User: The target is a CID domain-containing protein from Mesangiospermae.

Target sequence: MSTGFSAEIFVQKLAKLNIAQQSIETLSHWCIFHHRCCQEVVDIWNKDFHSAPQERKISLLYLANDIMQNSKKDGMRYIHEFLKVIAAALDDLFTNGDDFGRNVVKRLVRETYSCFYYLIL

Starting nanobody, numbered sequentially along the chain: QVQLQESGGGLVQAGGSLRLSCAVSGSDIIILLTDWYRQAPGKQRELVASLLRNGPGKYADSVKGRFTITRDNAKNTVYLQMNSLKPEDTAVYYCHATTVSRSDLSVLRSYWGQGTQVTVSS

Computed backbone of the complex, before any changes:
């Protein structure tokens, strides 16, 4: 068994994710450490998101935001991959969520903008 | 109103070339990311090429050296130049664009093309 990245290990870690700041930051750091696997990390994240209830969708969006914010100093790998999926994910929660979910989306689109600001130059 | 205009598919002989276009209409649109996917009958959709705004193109191993993704800022259009085409390149090609509104940079949207058939005959 590898001590590095594996999809099975990531799925197990995602199953334990909750909204607590320490839970988000711990998994985010792990994902950033494995940035060479960023495509697979984001693909697994996206599959989980679209099968998740609202509370879990919110936790997953905070995870995505934390990864994008903290990975950009090491390059654009995660921003590149999350841009493939993040607009559809935010739209899903905004359209299908309650007032709490919609307010989360409004906040996160502003934070997501900061991650790609340099692309607009 | 924003619309994605996808074009350039068709039938071509092996060794030939095609250029696919993916254009997002509207003066209020900045394209951040364009991906080209393809799907052959009975196979899963696969990412072929990806272009992050202000970044270099990225390519699947199966097309490196033959395909080139480029962007024309003035036309808000991304191209996939496909050279040295092979029968295994036969597929429906899909464009996916992620955009932001020029007038409100918090407005993030994505758009899919309906697909364009590329057929490479031997």
């Amino acid at each position: 068994m590898s001590t590095g990245f594996s999809a099975e290990i990531f799925v197990q870690k995602l199953a334990k994710l909750n909204i607590a700041q320490q839970s988000i930051e711990t998994l985010s750091h792990w994902c950033i450490f494995h940035h060479r696997c960023c495509q697979e990390v984001v693909d697994i994240w996206n599959k989980d998101f679209h099968s998740a209830p609202q509370e879990r969708k919110i936790s997953l969006l905070y995870l995505a935001n934390d990864i994008m914010q903290n990975s950009k100093k090491d390059g654009m790998r995660y921003i590149h991959e999350f841009l493939k999926v993040i607009a559809a994910a935010l739209d899903d929660l905004f359209t299908n969520g309650d007032d709490f979910g919609r307010n989360v989306v409004k906040r996160l689109v502003r934070e997501t903008y900061s991650c790609f600001y340099y692309l607009i130059l | 109103q924003v619309q994605l205009q996808e074009s350039g598919g068709g039938l071509v002989q092996a060794g030939g070339s095609l250029r696919l276009s993916c254009a997002v209409s509207g003066s209020d649109i900045i394209i951040l990311l364009t991906d080209w996917y393809r799907q052959a009958p009975g196979k899963q959709r696969e990412l072929v090429a990806s272009l992050l705004r202000n970044g270099p193109g990225k390519y699947a191993d199966s097309v490196k050296g033959r395909f080139t993704i480029t962007r024309d800022n003035a036309k808000n259009t991304v191209y996939l130049q496909m050279n040295s085409l092979k029968p295994e390149d036969t597929a429906v090609y899909y464009c996916h664009a992620t955009t932001v509104s020029r007038s409100d940079l918090s407005v993030l949207r994505s758009y899919w093309g309906q697909g364009t058939q590329v057929t490479v005959s031997s």

Expert: All structures and effects here come from computational prediction, and none has been confirmed by experiment.

User: What do Leu32Ile and Asp35Arg in the binder's CDR1 do?

Expert: The pair scores far below the starting design. Leu32 packs against the target's Leu83 and Phe116, and Asp35 against its Lys84, but the variant has no reliable placement. Arginine might repel that lysine, though the two effects cannot be separated.

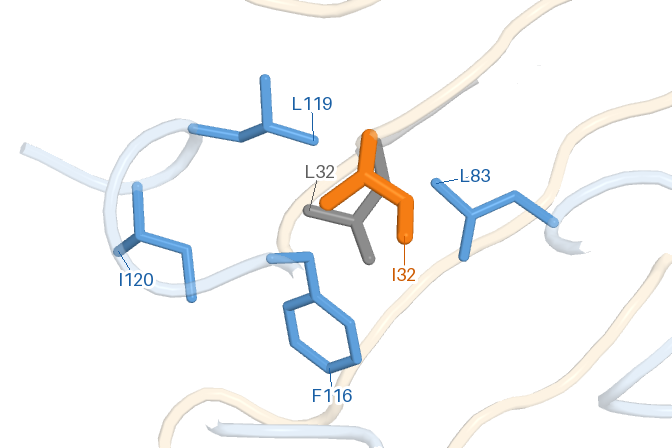
Leu32Ile overlaid on the earlier pose near Leu83 and Phe116, with the old side chain gray, the new one orange and target residues blue. Each close-up shows one of several predicted models, with close polar atoms joined by dashes; the description keeps to bonds found in a majority of the models.

User: How about Lys58Gln in CDR2 with Thr98Val in CDR3?

Expert: This design is superior by the score and becomes the running best. Gln58 keeps lysine's packing on the target's His80 and adds hydrogen bonds to Glu81 and Lys84, plausibly because a neutral amide suits both charges. Val98 still packs on the target's Leu83, without threonine's hydrogen bond to its backbone. Neither change can take sole credit.

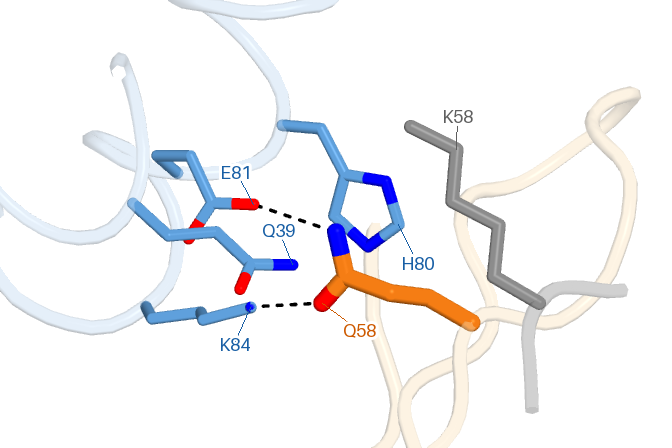
Lys58Gln with the target's His80, Glu81 and Lys84.

User: What happens with Ser106Pro in CDR3?

Expert: Predicted binding is stronger, so proline joins the running best. Serine only grazes the target's Val109 and Tyr113, whereas proline packs against both and against Arg110. Its ring probably supplies a nonpolar surface for this helix while stiffening the loop.

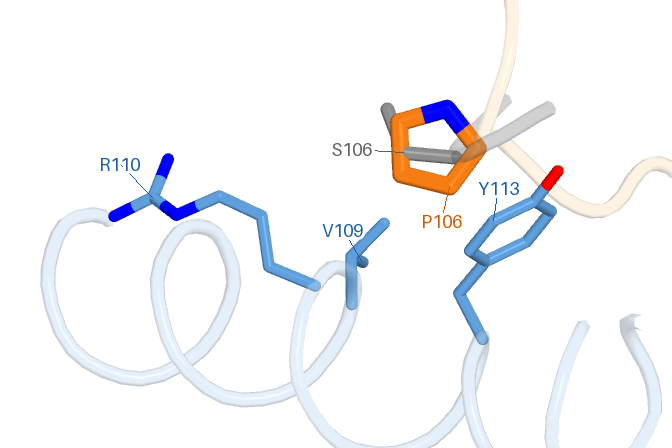
Ser106Pro with the target's Val109, Arg110 and Tyr113.

User: And Leu32Arg together with Gln58Thr?

Expert: The calculation heavily disfavors them, and no dependable complex emerges. Arginine puts a charge where leucine meets the target's Phe116, and threonine may be too short for glutamine's hydrogen bonds to Glu81 and Lys84. Either could be responsible.

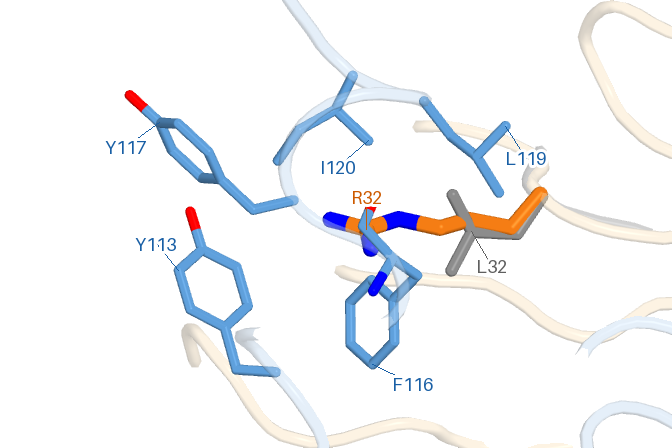
Leu32Arg overlaid on the earlier pose near the target's Phe116 and Leu119.

User: What does Leu105Val do in CDR3?

Expert: It is far inferior to the running best by the score. Leucine packs on the target's Tyr113 and Ile120, while valine makes no lasting contact, and the binder's neighboring Pro106 loses the target's Val109. Valine is also hydrophobic, so reach or shape is the likely issue.

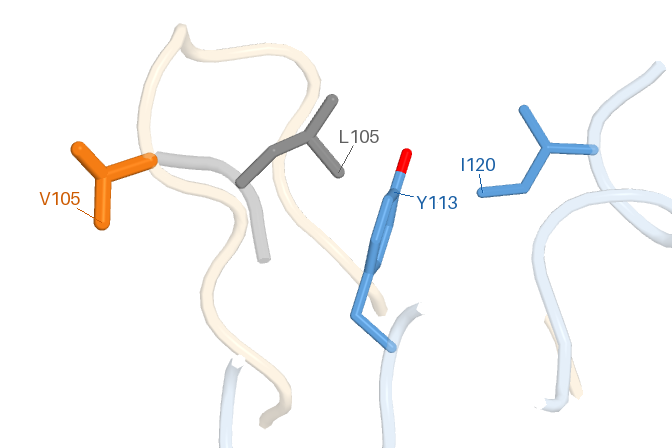
Leu105Val with the target's Tyr113 and Ile120.

User: Suppose Leu33Glu, Arg53Ser and Pro106Met come together?

Expert: Predicted binding is much weaker, and the binding position becomes uncertain. All three loops are altered where they meet the target: Leu33 at His80, Leu83 and Lys84, Arg53 at Leu119, whose backbone it hydrogen-bonds, and Pro106 at Val109, Arg110 and Tyr113. The loss cannot be assigned to one change.

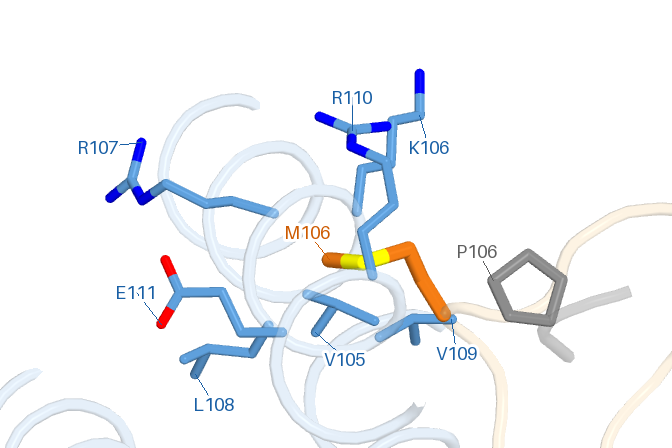
Pro106Met overlaid on the earlier pose near the target's Val109 and Arg110.

User: What about the binder's Ser110Leu, in CDR3?

Expert: It scores far below the running best, with no trustworthy docking arrangement. Serine just brushes the target's Ala87, which does little to explain so large a drop. Leucine may crowd the interface or disturb the loop.

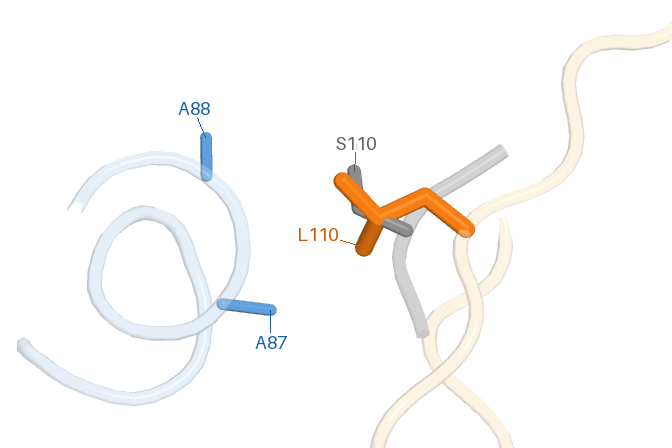
Ser110Leu with the target's Ala87 and Ala88.

User: How do Asp35Leu in CDR1 and Val107Ala in CDR3 fare?

Expert: They are strongly disfavored by the calculation. Leu35 packs on the target's Lys84, which aspartate only skims, but the binder's His96 loses that lysine. Alanine, like valine, hardly reaches the target's Val109. Removing a negative charge near Lys84 may matter, though the contacts give no clear cause.

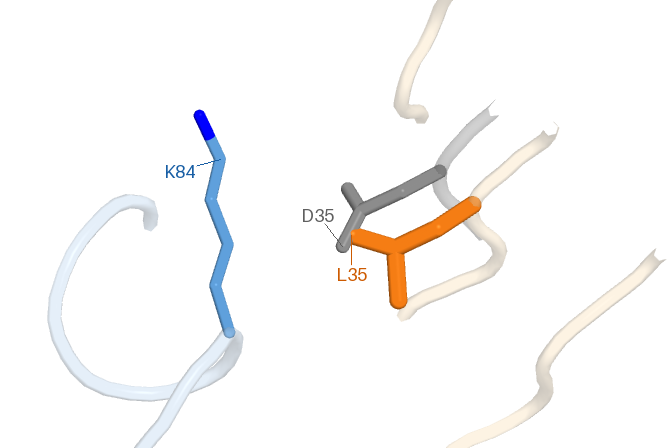
Asp35Leu with the target's Lys84.

User: And Ile30Met in CDR1 with Leu108Val in CDR3?

Expert: The running best is far superior to this variant by the score. Methionine keeps isoleucine's contact with the target's Ile120. Val108 retains Phe116 but trades the target's Leu83 and Ala87 for Tyr113, suggesting that a shorter side chain sits differently between the helices. Methionine could still contribute to the drop.

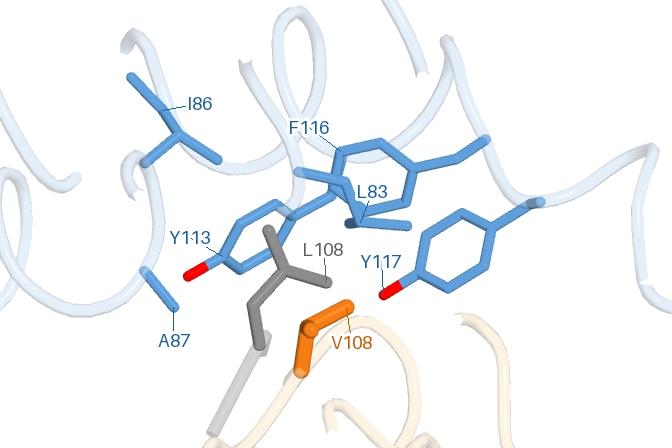
Leu108Val with the target's Leu83, Ala87, Tyr113 and Phe116.

User: What comes of Gln58Leu?

Expert: Predicted binding weakens sharply. Leucine still packs on the target's His80 but cannot form glutamine's hydrogen bonds to Glu81 and Lys84. The binder's Leu32 also shifts from the target's Phe116 to Leu119. This charged patch appears to prefer a polar partner.

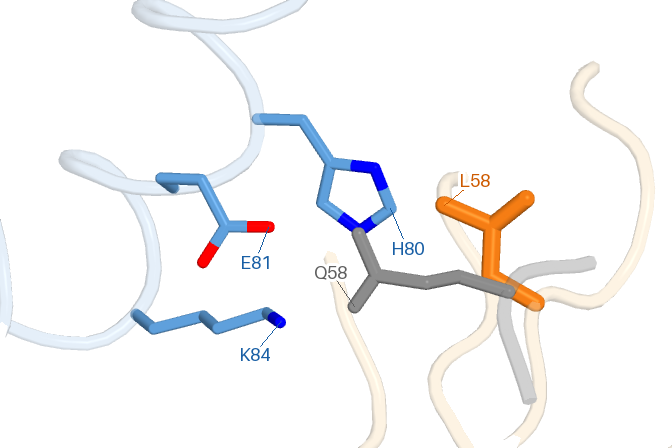
Gln58Leu with the target's His80, Glu81 and Lys84.

User: How about Ser50Asp in CDR2 with Pro106Thr?

Expert: Together they score far below the running best. Asp50 keeps serine's hydrogen bond to the target's His80 and adds a salt bridge with Lys84. However, Thr106 holds only Arg110 of proline's partners, and the binder's Leu52 and Gln58 lose the target's Met76 and Glu81, respectively. A new salt bridge does not guarantee a better design.

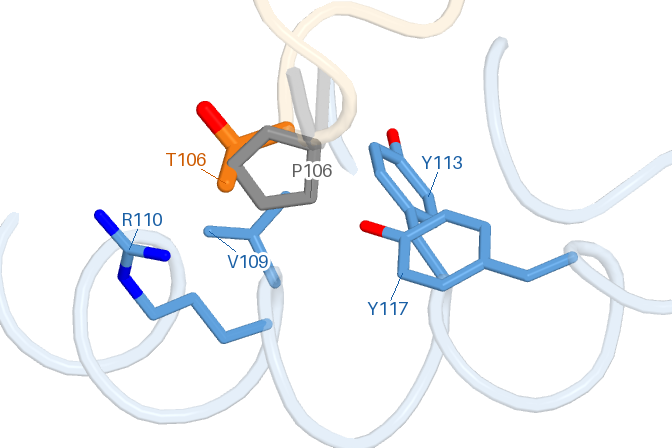
Pro106Thr with the target's Val109, Arg110 and Tyr113.

User: What does Ile30Asp do?

Expert: The calculation disfavors it by a wide margin. Aspartate still touches the target's Ile120, but a charge is probably a poor partner for that nonpolar side chain. Farther away, the binder's His96, Pro106 and Leu108 lose the target's Lys84, Val109 and Leu83, respectively.

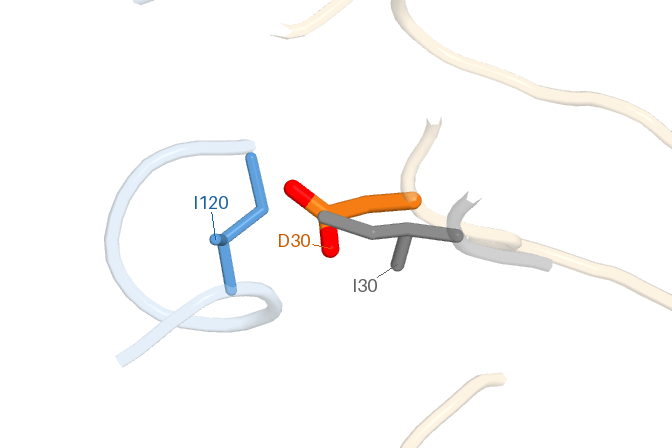
Ile30Asp with the target's Ile120.

User: And Leu105Phe combined with Leu108Ile?

Expert: This pair is far inferior by the score. Phe105 fails to keep leucine's packing on the target's Tyr113 and Ile120, while Ile108 keeps Ala87 and Phe116 but loses Leu83. Both changes preserve hydrophobicity, so shape seems important, although their separate costs are unknown.

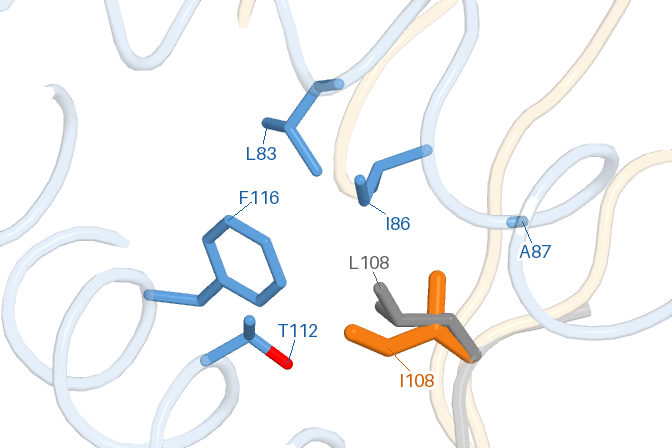
Leu108Ile with the target's Leu83, Ala87 and Phe116.

User: What about Pro106Gly?

Expert: It scores below the running best. Proline's packing on the target's Val109, Arg110 and Tyr113 dwindles to light contact with Val109 and Tyr113, much as with the original serine. That supports a role for the ring's surface, its rigidity or both.

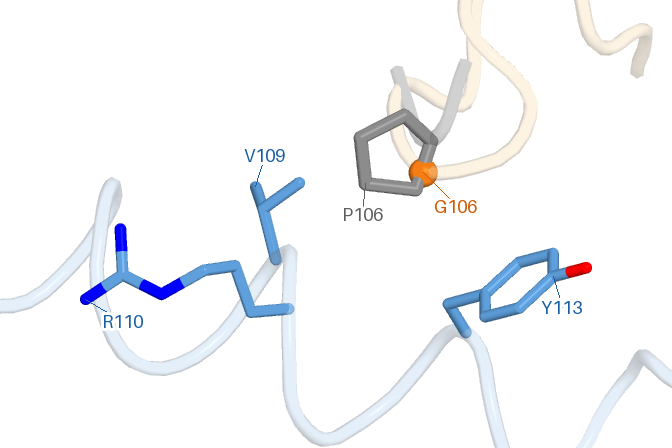
Pro106Gly with the target's Val109, Arg110 and Tyr113.

User: How do Asp35Pro and Val107Lys turn out?

Expert: Predicted binding is far weaker, and the nanobody has no well-defined position on the target. The original residues only graze the target's Lys84 and Val109, so lost contacts explain little. Proline might distort the binder's strand, or lysine might be unwelcome beside a nonpolar residue.

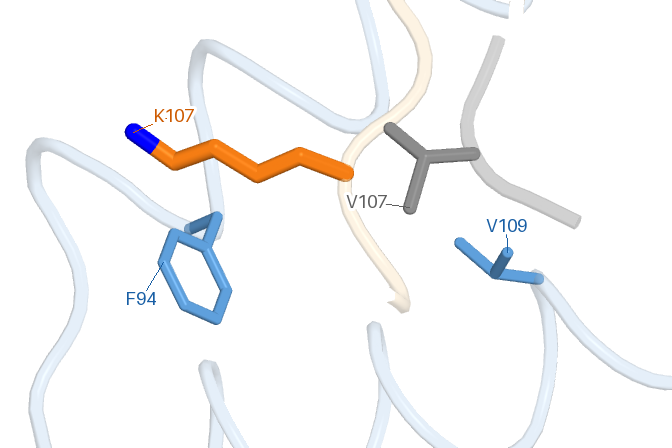
Val107Lys with the target's Phe94 and Val109.

User: What happens with Asn54Gly and Gly55Met in CDR2, plus Val107Leu?

Expert: The calculation favors this set, and all three changes enter the running best. Gly54 gives up asparagine's faint contact with the target's Leu119. Met55 packs on Met76 where glycine had no steady contact, and Leu107 packs on Val109, which valine scarcely reached. Meanwhile, the binder's Leu52 loses Met76, and its Gln58 loses the hydrogen bonds to Glu81 and Lys84. Added nonpolar packing may outweigh those losses, but no change is isolated.

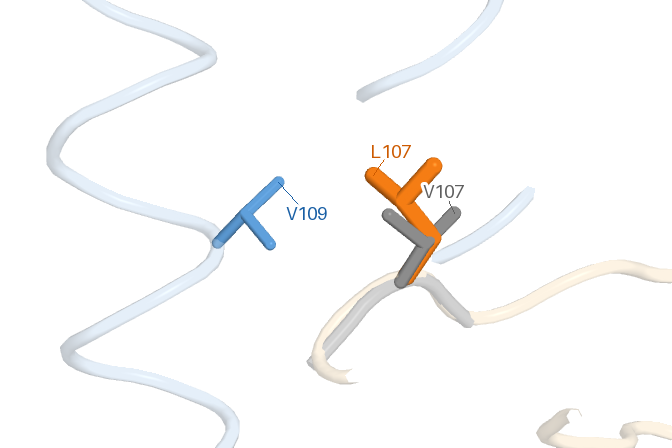
Val107Leu with the target's Val109.

User: And Pro106Gly together with Leu107Asp?

Expert: The result scores far below the new running best and yields no credible binding arrangement. Glycine, already unfavorable alone, removes the ring that meets the target's Val109, Arg110 and Tyr113. Aspartate puts a charge where leucine packs on Val109, which may compound the loss.

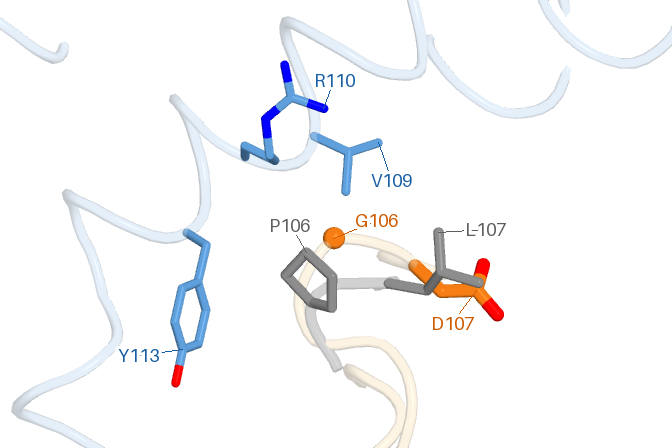
Pro106Gly and Leu107Asp overlaid on the earlier pose near the target's Val109, Arg110 and Tyr113.

User: What does Leu52Arg do in CDR2?

Expert: It is far inferior by the score, and its placement is unreliable. Leucine packs against the target's His80 and Leu119, a spot that probably cannot accommodate a longer, charged side chain.

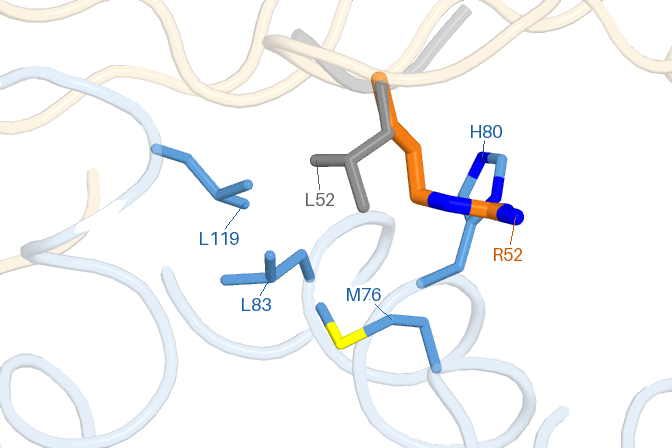
Leu52Arg overlaid on the earlier pose near the target's His80 and Leu119.

User: Which design is best overall, and what does this target want from a binder?

Expert: The best carries Asn54Gly, Gly55Met, Lys58Gln, Thr98Val, Ser106Pro and Val107Leu. It scores far above the start and has a confidently predicted interface.

Final sequence: QVQLQESGGGLVQAGGSLRLSCAVSGSDIIILLTDWYRQAPGKQRELVASLLRGMPGQYADSVKGRFTITRDNAKNTVYLQMNSLKPEDTAVYYCHAVTVSRSDLPLLRSYWGQGTQVTVSS

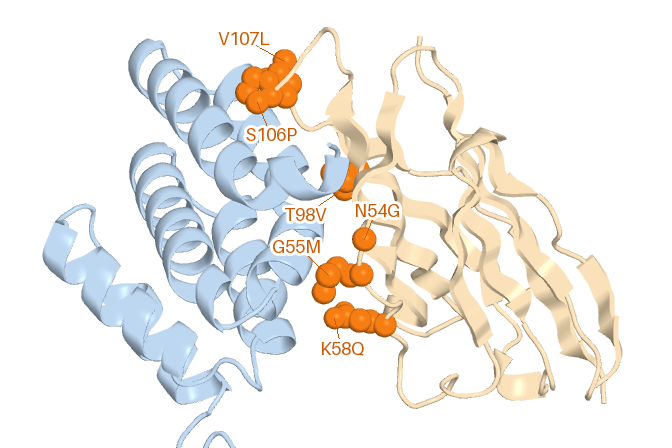
The whole final complex, with the target pale blue, the binder pale orange and side chains that differ from the start as orange spheres.

The predictions favor closely fitted nonpolar side chains against the target's helices. In the binder's CDR3, that means Leu105 on the target's Tyr113 and Pro106 on Val109, Arg110 and Tyr113. In CDR1 and CDR2, it means Ile30 on the target's Ile120 and Leu52 on His80 and Leu119. Single changes support each of these choices.

The binder's Leu32, Leu33, Val100 and Leu108 cover the target's Leu83, Lys84, Ala87 and Phe116 between them, while Met55 and Leu107 extend the packing to Met76 and Val109, though their individual worth is untested. Polar contacts accompany this packing: the binder's Ser50 and Gln58 hydrogen-bond to the target's His80, and Arg53 to the backbone of Leu119.

The predictions disfavor a charge at binder positions 30 and 52, valine at 105, glycine at 106, and leucine at 58 or 110. Hydrophobicity alone appears insufficient, since this target favors side chains of the fitting length and shape, with polar partners kept near His80, Glu81 and Lys84.